# Editing a nanobody against a Streptococcus XRE family transcriptional regulator

Target, the XRE family regulator: MIEVLSKQEILNLLTNNSRYQISKVTGISEQTLSNYVKGRTDVGNMSYNNAIKLTQYAKENEVETMKHTEQEILDIIKNMELEPDMIDIWEDKDGDIVIAGRGENPNNLRGQEMQYIGFVDNGDVTFE

Starting nanobody, numbered sequentially along the chain: QVQLVESGGGLVQPGGSLRLSCAASGITLSYYIVGWYRQAPGKQRELVARSYSVSILRYADSVKGRFTISRDNDKSTVYLQMNSLKPEDTAVYYCNIKALWPADPGPDESWGQGTQVTVSS

A model of the two together, with the target as the first chain:
């Protein structure tokens, strides 16, 4: 039994991932996906079939429907008592966050290559 | 040397509650993602809950609303409050830490030895 992603999980999927790639795999047009992200169409009115397709895409591609937001990144940095400046944001193979100083290479952590996904300068988070 | 020691497992009736603890000696816990995983006989280990900070928490769908992960960074301890337990929650539960910060001198990742939880009438 497939449990459909929540409305917020669908919005996170569409906001944090390539809508072109999602469209290509699911068959849902990029315009339709953009309308959900920009609020022109309510995700709650999405057909059950499209909700299933997006849910299956997230599962099969191991994409984060629970991805960290800008505010979550800042909270993690604050929890570590670090300044939110000159920080690069990386992701391990499981989708977990790794925080490194600007110019540091975290690829030795856990014996794996990390994926650079963005940075924090002067309290502002930018995702690539 | 880093040690993760789980406690609080046991035998409980369906609908009961247990509180698991994981004492994480030898590290600065705030630099770690902490998690609880479980493994039932003949099954793969699966994620139960993850804590990226005291307030950023994530749960497997099967336990949402019933389980609560928490941490006390000052005491280097991780908790899992398990309510409304079901027979399908029967498993060995493992504590896990993963470094958030590569400059930390502690381990990159570590696992506890596990604690058995059995839910049976």
């Amino acid at each position: 039994m497939i449990e459909v992603l929540s409305k917020q999980e669908i919005l996170n999927l569409l906001t944090n991932n390539s809508r072109y790639q999602i469209s290509k795999v699911t068959g849902i047009s990029e315009q339709t996906l953009s309308n959900y992200v920009k609020g022109r169409t309510d995700v709650g009115n999405m057909s059950y079939n499209n909700a299933i397709k997006l849910t299956q895409y997230a599962k099969e591609n191991e994409v984060e429907t629970m991805k960290h937001t800008e505010q979550e990144i800042l909270d993690i940095i604050k929890n570590m008592e670090l300044e939110p400046d000159m920080i690069d944001i990386w992701e391990d193979k499981d989708g977990d966050i790794v925080i490194a100083g600007r110019g540091e290479n975290p690829n030795n952590l856990r014996g794996q290559e990390m994926q650079y996904i963005g940075f924090v300068d002067n309290g502002d988070v930018t995702f690539e | 040397q880093v040690q993760l020691v789980e406690s609080g497992g046991g035998l409980v009736q369906p609908g009961g509650s247990l509180r698991l603890s994981c004492a994480a000696s030898g590290i600065t816990l705030s630099y770690y993602i902490v998690g609880w995983y479980r493994q039932a006989p003949g099954k793969q280990r699966e994620l139960v809950a993850r804590s990226y900070s005291v307030s950023i928490l994530r749960y497997a769908d099967s336990v949402k609303g019933r389980f609560t992960i928490s941490r006390d960074n000052d005491k280097s301890t991780v908790y899992l409050q398990m309510n409304s337990l079901k027979p399908e929650d029967t498993a060995v539960y493992y504590c896990n830490i993963k470094a958030l910060w590569p400059a930390d001198p502690g381990p990159d990742e570590s696992w506890g030895q596990g604690t058995q939880v059995t839910v049976s009438s």

All structures and changes in binding described here were predicted, not measured.

## p.Arg50Tyr + p.Tyr52Glu

In the binder's CDR2, Arg50 formed a salt bridge with target Asp96, while Tyr52 hydrogen-bonded to that aspartate and lay against target His68 and Ile76. The prediction for p.Arg50Tyr + p.Tyr52Glu against the target: strongly unfavorable relative to the start.

No reliable pose emerged. Removing a positive charge and adding a negative one beside Asp96 probably turned attraction into repulsion.

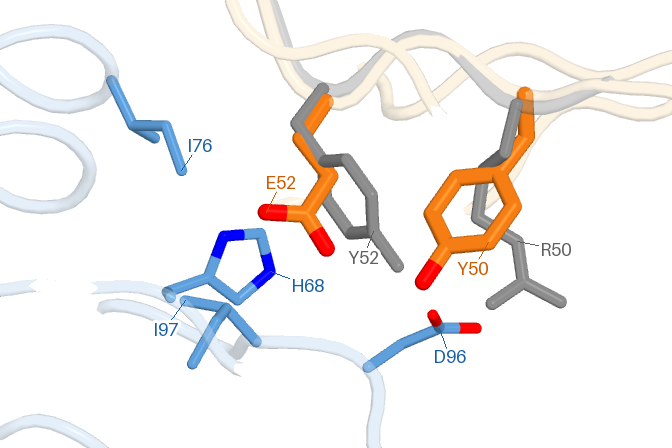
p.Arg50Tyr + p.Tyr52Glu overlaid on the earlier pose near target Asp96, with old side chains gray, new ones orange and target residues blue. Dashes in these pictures mark polar contacts in a single prediction; the description keeps to bonds found in a majority of the models.

## p.Tyr31Leu + p.Asp108Val

Tyr31 in CDR1 touched target Met80; Asp108 in CDR3 rested against target Leu109 and Arg110, hydrogen-bonding to the latter's backbone. Engineered into the running best, these edits were predicted to loosen binding greatly.

The mutant could not be placed with confidence. Valine cannot make aspartate's side-chain hydrogen bond, a possible cause, though neither edit was tested alone.

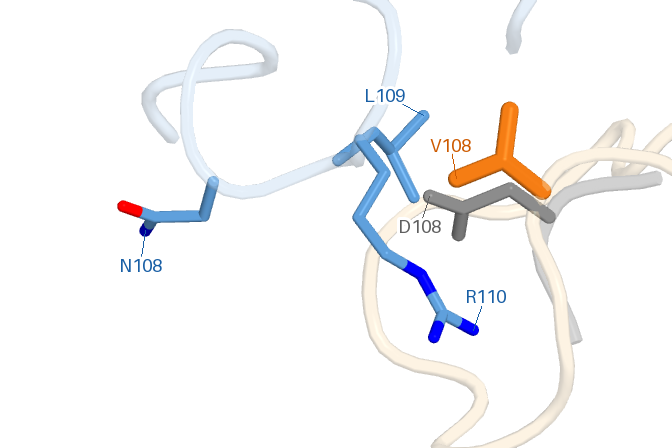
p.Asp108Val beside target Asn108, Leu109 and Arg110.

## p.Ile56His + p.Trp101Tyr

Ile56 in CDR2 contacted target Glu72 and Asp75, and Trp101 in CDR3 covered target Met80 and Leu82. The modeled complex suggested that this pair, versus the running best, loosened binding.

His56 touched target His68 and hydrogen-bonded to Glu72; Tyr101 met target Met80, Ile99 and Ala100 but left Leu82. Binder Ser53 lost its bond to target Asp75. The smaller, more polar ring may have suited the hydrophobic patch less well.

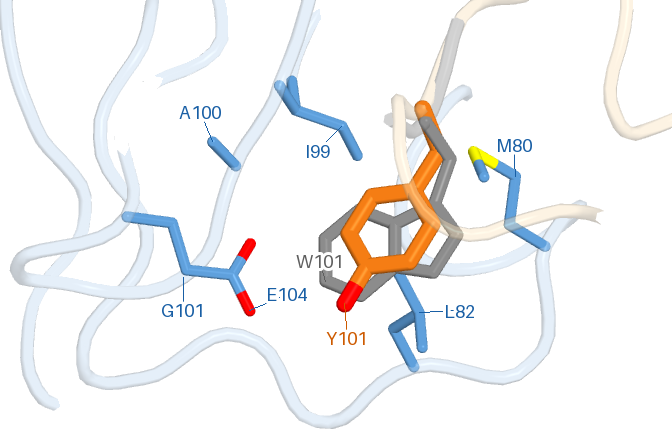
p.Trp101Tyr among target Met80, Leu82, Ile99 and Ala100.

## p.Ser30Asn + p.Val34Ala

In CDR1, the backbone of Ser30 hydrogen-bonded to target Asn79, while Val34 had no consistent target contact. With both edits engineered in, the target was expected to find this binder a much tighter partner, and the mutant became the running best.

Asn30 kept that bond and added one to the backbone of target Asn79, plausibly because its amide reached farther than serine's hydroxyl. Ala34 also lacked steady contact, but could have helped indirectly.

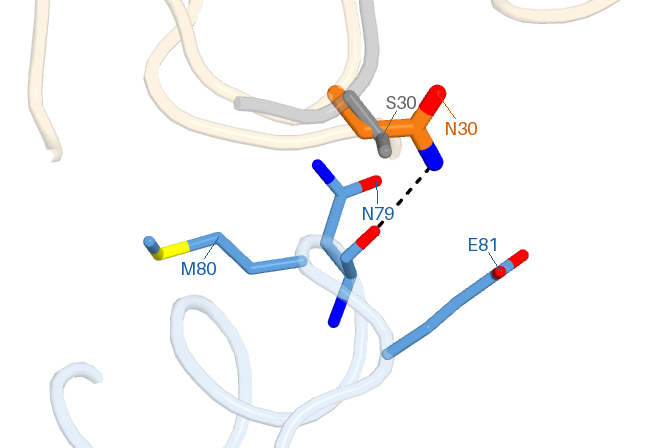
p.Ser30Asn beside target Asn79, Met80 and Glu81.

## p.Ser53Tyr + p.Ser55Asn

In CDR2, Ser53 hydrogen-bonded to target Asp75 and touched Asn79, while Ser55 only grazed Asp75. The computed verdict on this pair: strongly unfavorable.

Tyr53 retained only the Asn79 contact, and Asn55 had no stable partner. Binder Val54 and Asn73 lost their hydrogen bonds to target Asn79, suggesting that the bulky ring displaced the loop from the target helix.

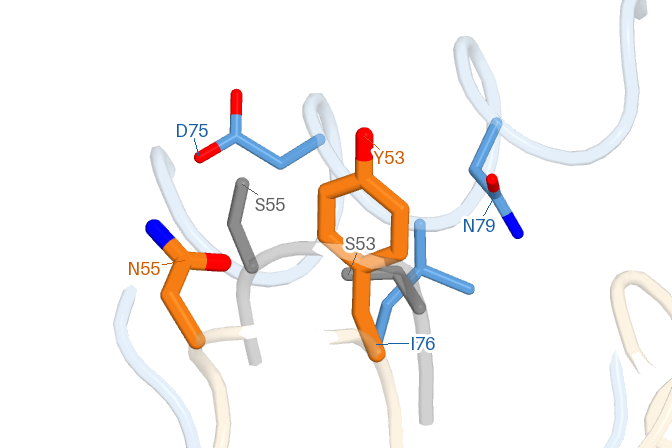
p.Ser53Tyr + p.Ser55Asn near target Asp75, Ile76 and Asn79.

## p.Tyr31Leu + p.Ile56Val

Binder Tyr31 still lay on target Met80, and binder Ile56 on target Glu72 and Asp75. Introduced into the running best, these edits tightened predicted binding, and both were carried forward.

Leu31 kept the Met80 contact, while Val56 met target Glu72 and Ile76. Binder Tyr52 reached target Ile97 and binder Arg58 bonded to the backbone of target Lys67, although Ser53 lost its Asp75 bond. The smaller valine may have let CDR2 settle onto hydrophobic surface. Leucine's acceptance here also pointed to p.Asp108Val as the likelier cause of the earlier loss.

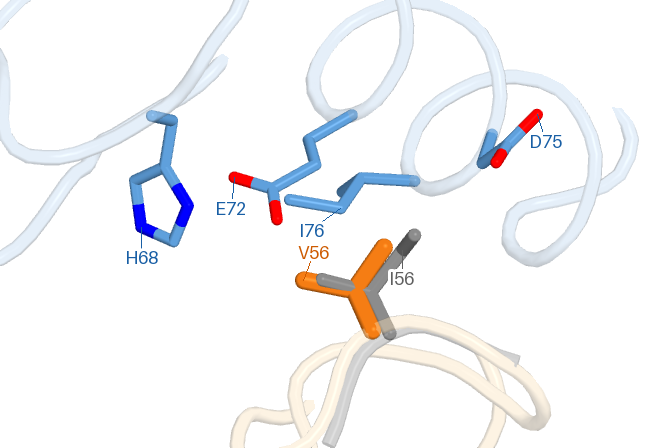
p.Ile56Val among target His68, Glu72, Asp75 and Ile76.

## p.Tyr52Arg + p.Asp108Pro

Binder Tyr52 nestled against target His68, Ile76 and Ile97, and binder Asp108 against target Leu109 and Arg110. Modeling suggested that these replacements, versus the running best, loosened binding severely.

There was no trustworthy pose to inspect. Arginine would bring charge to a largely hydrophobic site, and proline would constrain the CDR3 backbone; either might have been responsible.

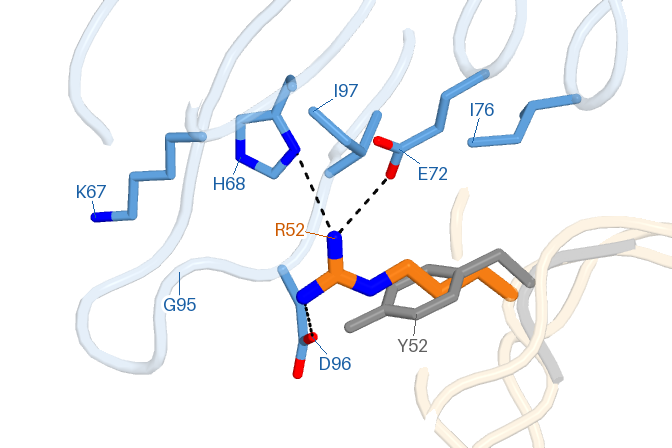
p.Tyr52Arg near target His68, Ile76, Asp96 and Ile97.

## p.Asn30Ser + p.Leu100Val

Binder Asn30 hydrogen-bonded to target Asn79 and, by now, Glu81. Leu100 in CDR3 sat among target Ile76, Met80 and Ile97, pairing backbones with Ile99. Given these edits, the target was predicted to find the binder a far looser partner.

Ser30 made no lasting contact. Val100 kept the backbone pairing and Met80 but lost Ile76 and Ile97. Both side chains were probably too short for their sites.

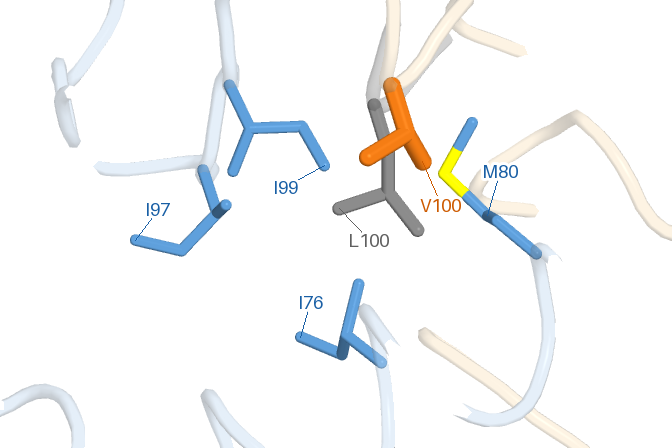
p.Leu100Val among target Ile76, Met80, Ile97 and Ile99.

## p.Ile33Phe + p.Lys98Trp

Ile33 in CDR1 brushed target Asp96 and Ile97. Lys98 in CDR3 formed salt bridges with target Asp92, Asp94 and Asp96, close to the like-charged Arg110. Predicted effect of the pair on target binding: highly unfavorable.

No dependable pose was found. Tryptophan could not balance the acidic cluster, and the added rings may also have crowded Asp96.

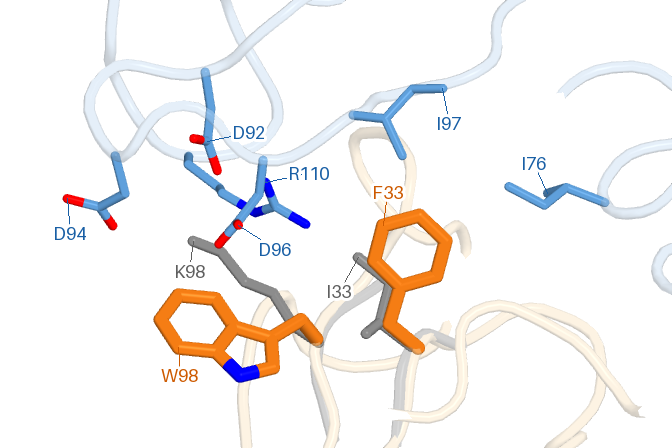
p.Ile33Phe + p.Lys98Trp overlaid on the earlier pose near target Asp92, Asp94 and Asp96.

## p.Leu100Met + p.Asp104Pro

In CDR3, Leu100 contacted target Ile76, Met80 and Ile97, whereas Asp104 had no steady partner. Built into the running best, the two edits tightened modeled binding, and both were kept.

Met100 preserved leucine's contacts, including the backbone bond to target Ile99, and Pro104 gained a contact with target Leu109. Flexible methionine may have fitted more snugly, or proline may have steadied the loop while adding hydrophobic contact; their contributions could not be separated.

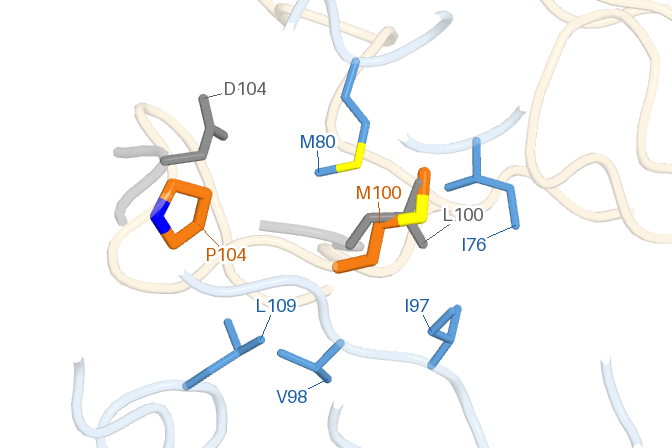
p.Leu100Met + p.Asp104Pro with target Ile76, Met80, Ile97 and Leu109.

## p.Lys98His + p.Asp108Glu

Binder Lys98 bridged the target's aspartate cluster, and binder Asp108 engaged target Leu109 and Arg110. The modeled complex indicated that this mutant bound more loosely than the running best.

Glu108 reproduced aspartate's contacts. His98 hydrogen-bonded to target Asp96 but formed no salt bridges, so histidine's shorter, mostly neutral side chain was the likelier cause.

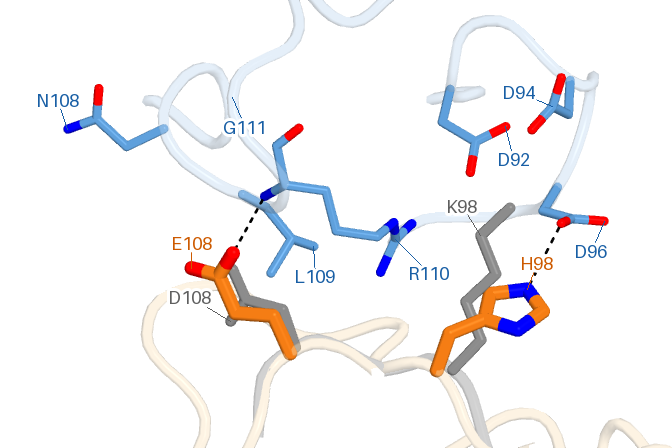
p.Lys98His + p.Asp108Glu with target Asp92, Asp94, Asp96 and Arg110.

## p.Leu31Pro + p.Ala99Leu

Binder Leu31 leaned on target Met80, and the backbone of Ala99 in CDR3 hydrogen-bonded to target Arg110. With these edits installed, the target was expected to find the binder a much looser partner.

Leu99 kept that bond and touched target Leu109, but Pro31 scarcely reached Met80. Binder Asn30, Pro102 and Pro104 lost contacts with target Glu81, Val98 and Leu109, respectively. Proline may have distorted CDR1 while leucine displaced Pro104.

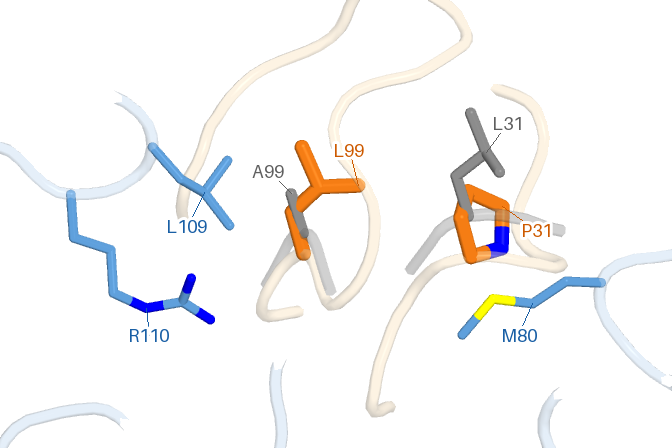
p.Leu31Pro + p.Ala99Leu with target Met80, Leu109 and Arg110.

## p.Ser53Asp + p.Pro104Val

Binder Ser53 sat against target Ile76 and Asn79, and binder Pro104 against target Leu109. The prediction for this pair: very unfavorable.

Asp53 retained only Asn79, Val104 had no steady contact, and binder Val54 lost its backbone bond to Asn79. A carboxylate near target Asp75 was probably repelled, and valine lacked proline's hold on the loop's shape.

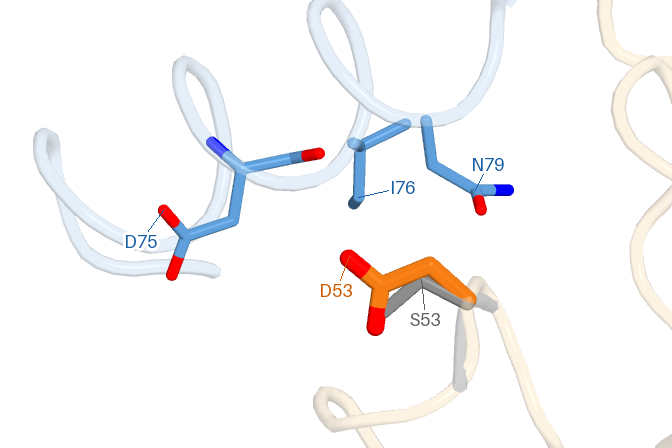
p.Ser53Asp near target Asp75, Ile76 and Asn79, with the old binder overlaid on the new pose.

## p.Ile33Pro + p.Pro104Leu

Binder Ile33 touched target Asp96, and binder Pro104 touched target Leu109. Engineered into the running best, these edits sharply loosened predicted binding.

Pro33 had no stable contact, and Leu104 merely skimmed target Met80. Binder Asn30 lost its side-chain hydrogen bonds and Leu31 left Met80, suggesting a disturbed CDR1 that new bonds to target Asp94 and Asp96 could not offset.

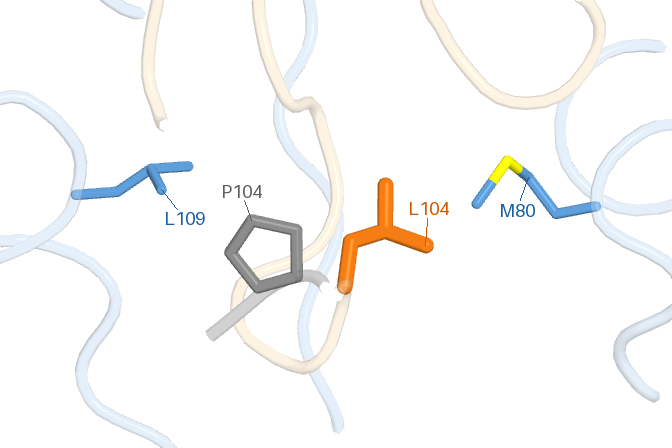
p.Pro104Leu with target Met80 and Leu109.

## p.Pro104Leu + p.Asp108Gly

Binder Pro104 and Asp108 both met target Leu109, and Asp108 also bonded to the backbone of target Arg110. The model suggested that this pair, versus the running best, loosened binding.

Leu104 found no lasting partner, Gly108 hardly reached Arg110, and binder Lys98 also lost contact with that arginine. A more flexible CDR3 probably held this target loop less well.

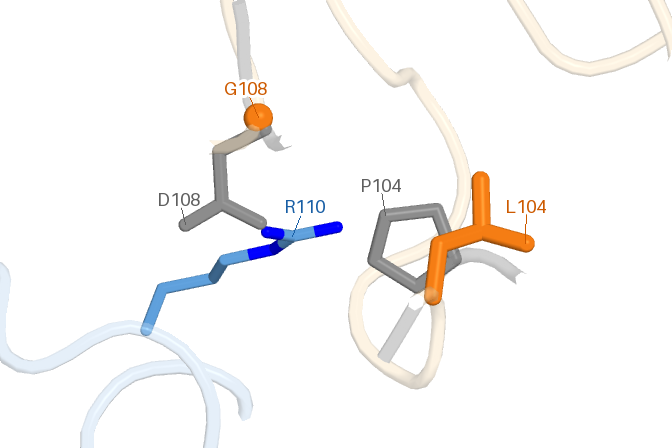
p.Pro104Leu + p.Asp108Gly near target Arg110, with the old binder overlaid on the new pose.

## p.Ser30Asn + p.Tyr31Leu + p.Val34Ala + p.Ile56Val + p.Leu100Met + p.Asp104Pro

The overall best design carried these edits and was predicted to bind far more tightly than the start, with a confidently modeled interface.

Final sequence: QVQLVESGGGLVQPGGSLRLSCAASGITLNLYIAGWYRQAPGKQRELVARSYSVSVLRYADSVKGRFTISRDNDKSTVYLQMNSLKPEDTAVYYCNIKAMWPAPPGPDESWGQGTQVTVSS

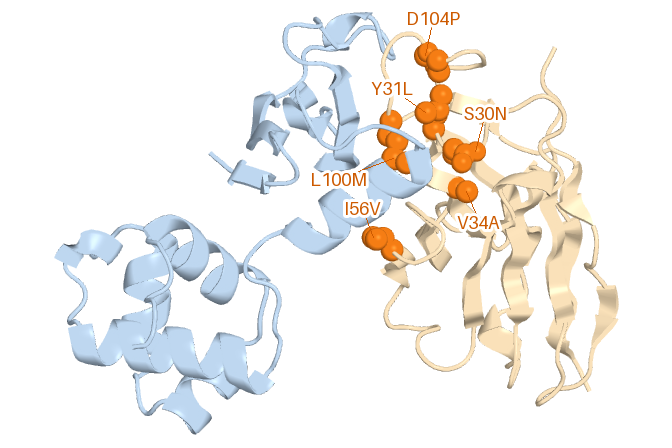
The final complex, with the target pale blue, the binder pale orange and side chains changed from the start as orange spheres.

Because edits came in pairs, preferences at single positions remained inferences. The predictions favored positive charge facing target Asp92, Asp94 and Asp96, supplied by binder Lys98 and, at Asp96, Arg50. Across the hydrophobic surface around target Ile76, Met80 and Ile97, they favored the binder's aromatic Tyr52 and Trp101, aliphatic Leu31 and Val56, and a long nonpolar side chain such as Met100. Around target Asn79, they preferred an amide at binder position 30 and a small, neutral Ser53. Against target Leu109 and Arg110, they preferred binder Pro104 and a hydrogen-bonding carboxylate at 108.

The predictions argued against removing the binder's positive charges at 50 and 98, placing charge at 52 or 53, adding bulk at 53 or 99, shortening 100, replacing Pro104, or introducing proline at 31, 33 or 108.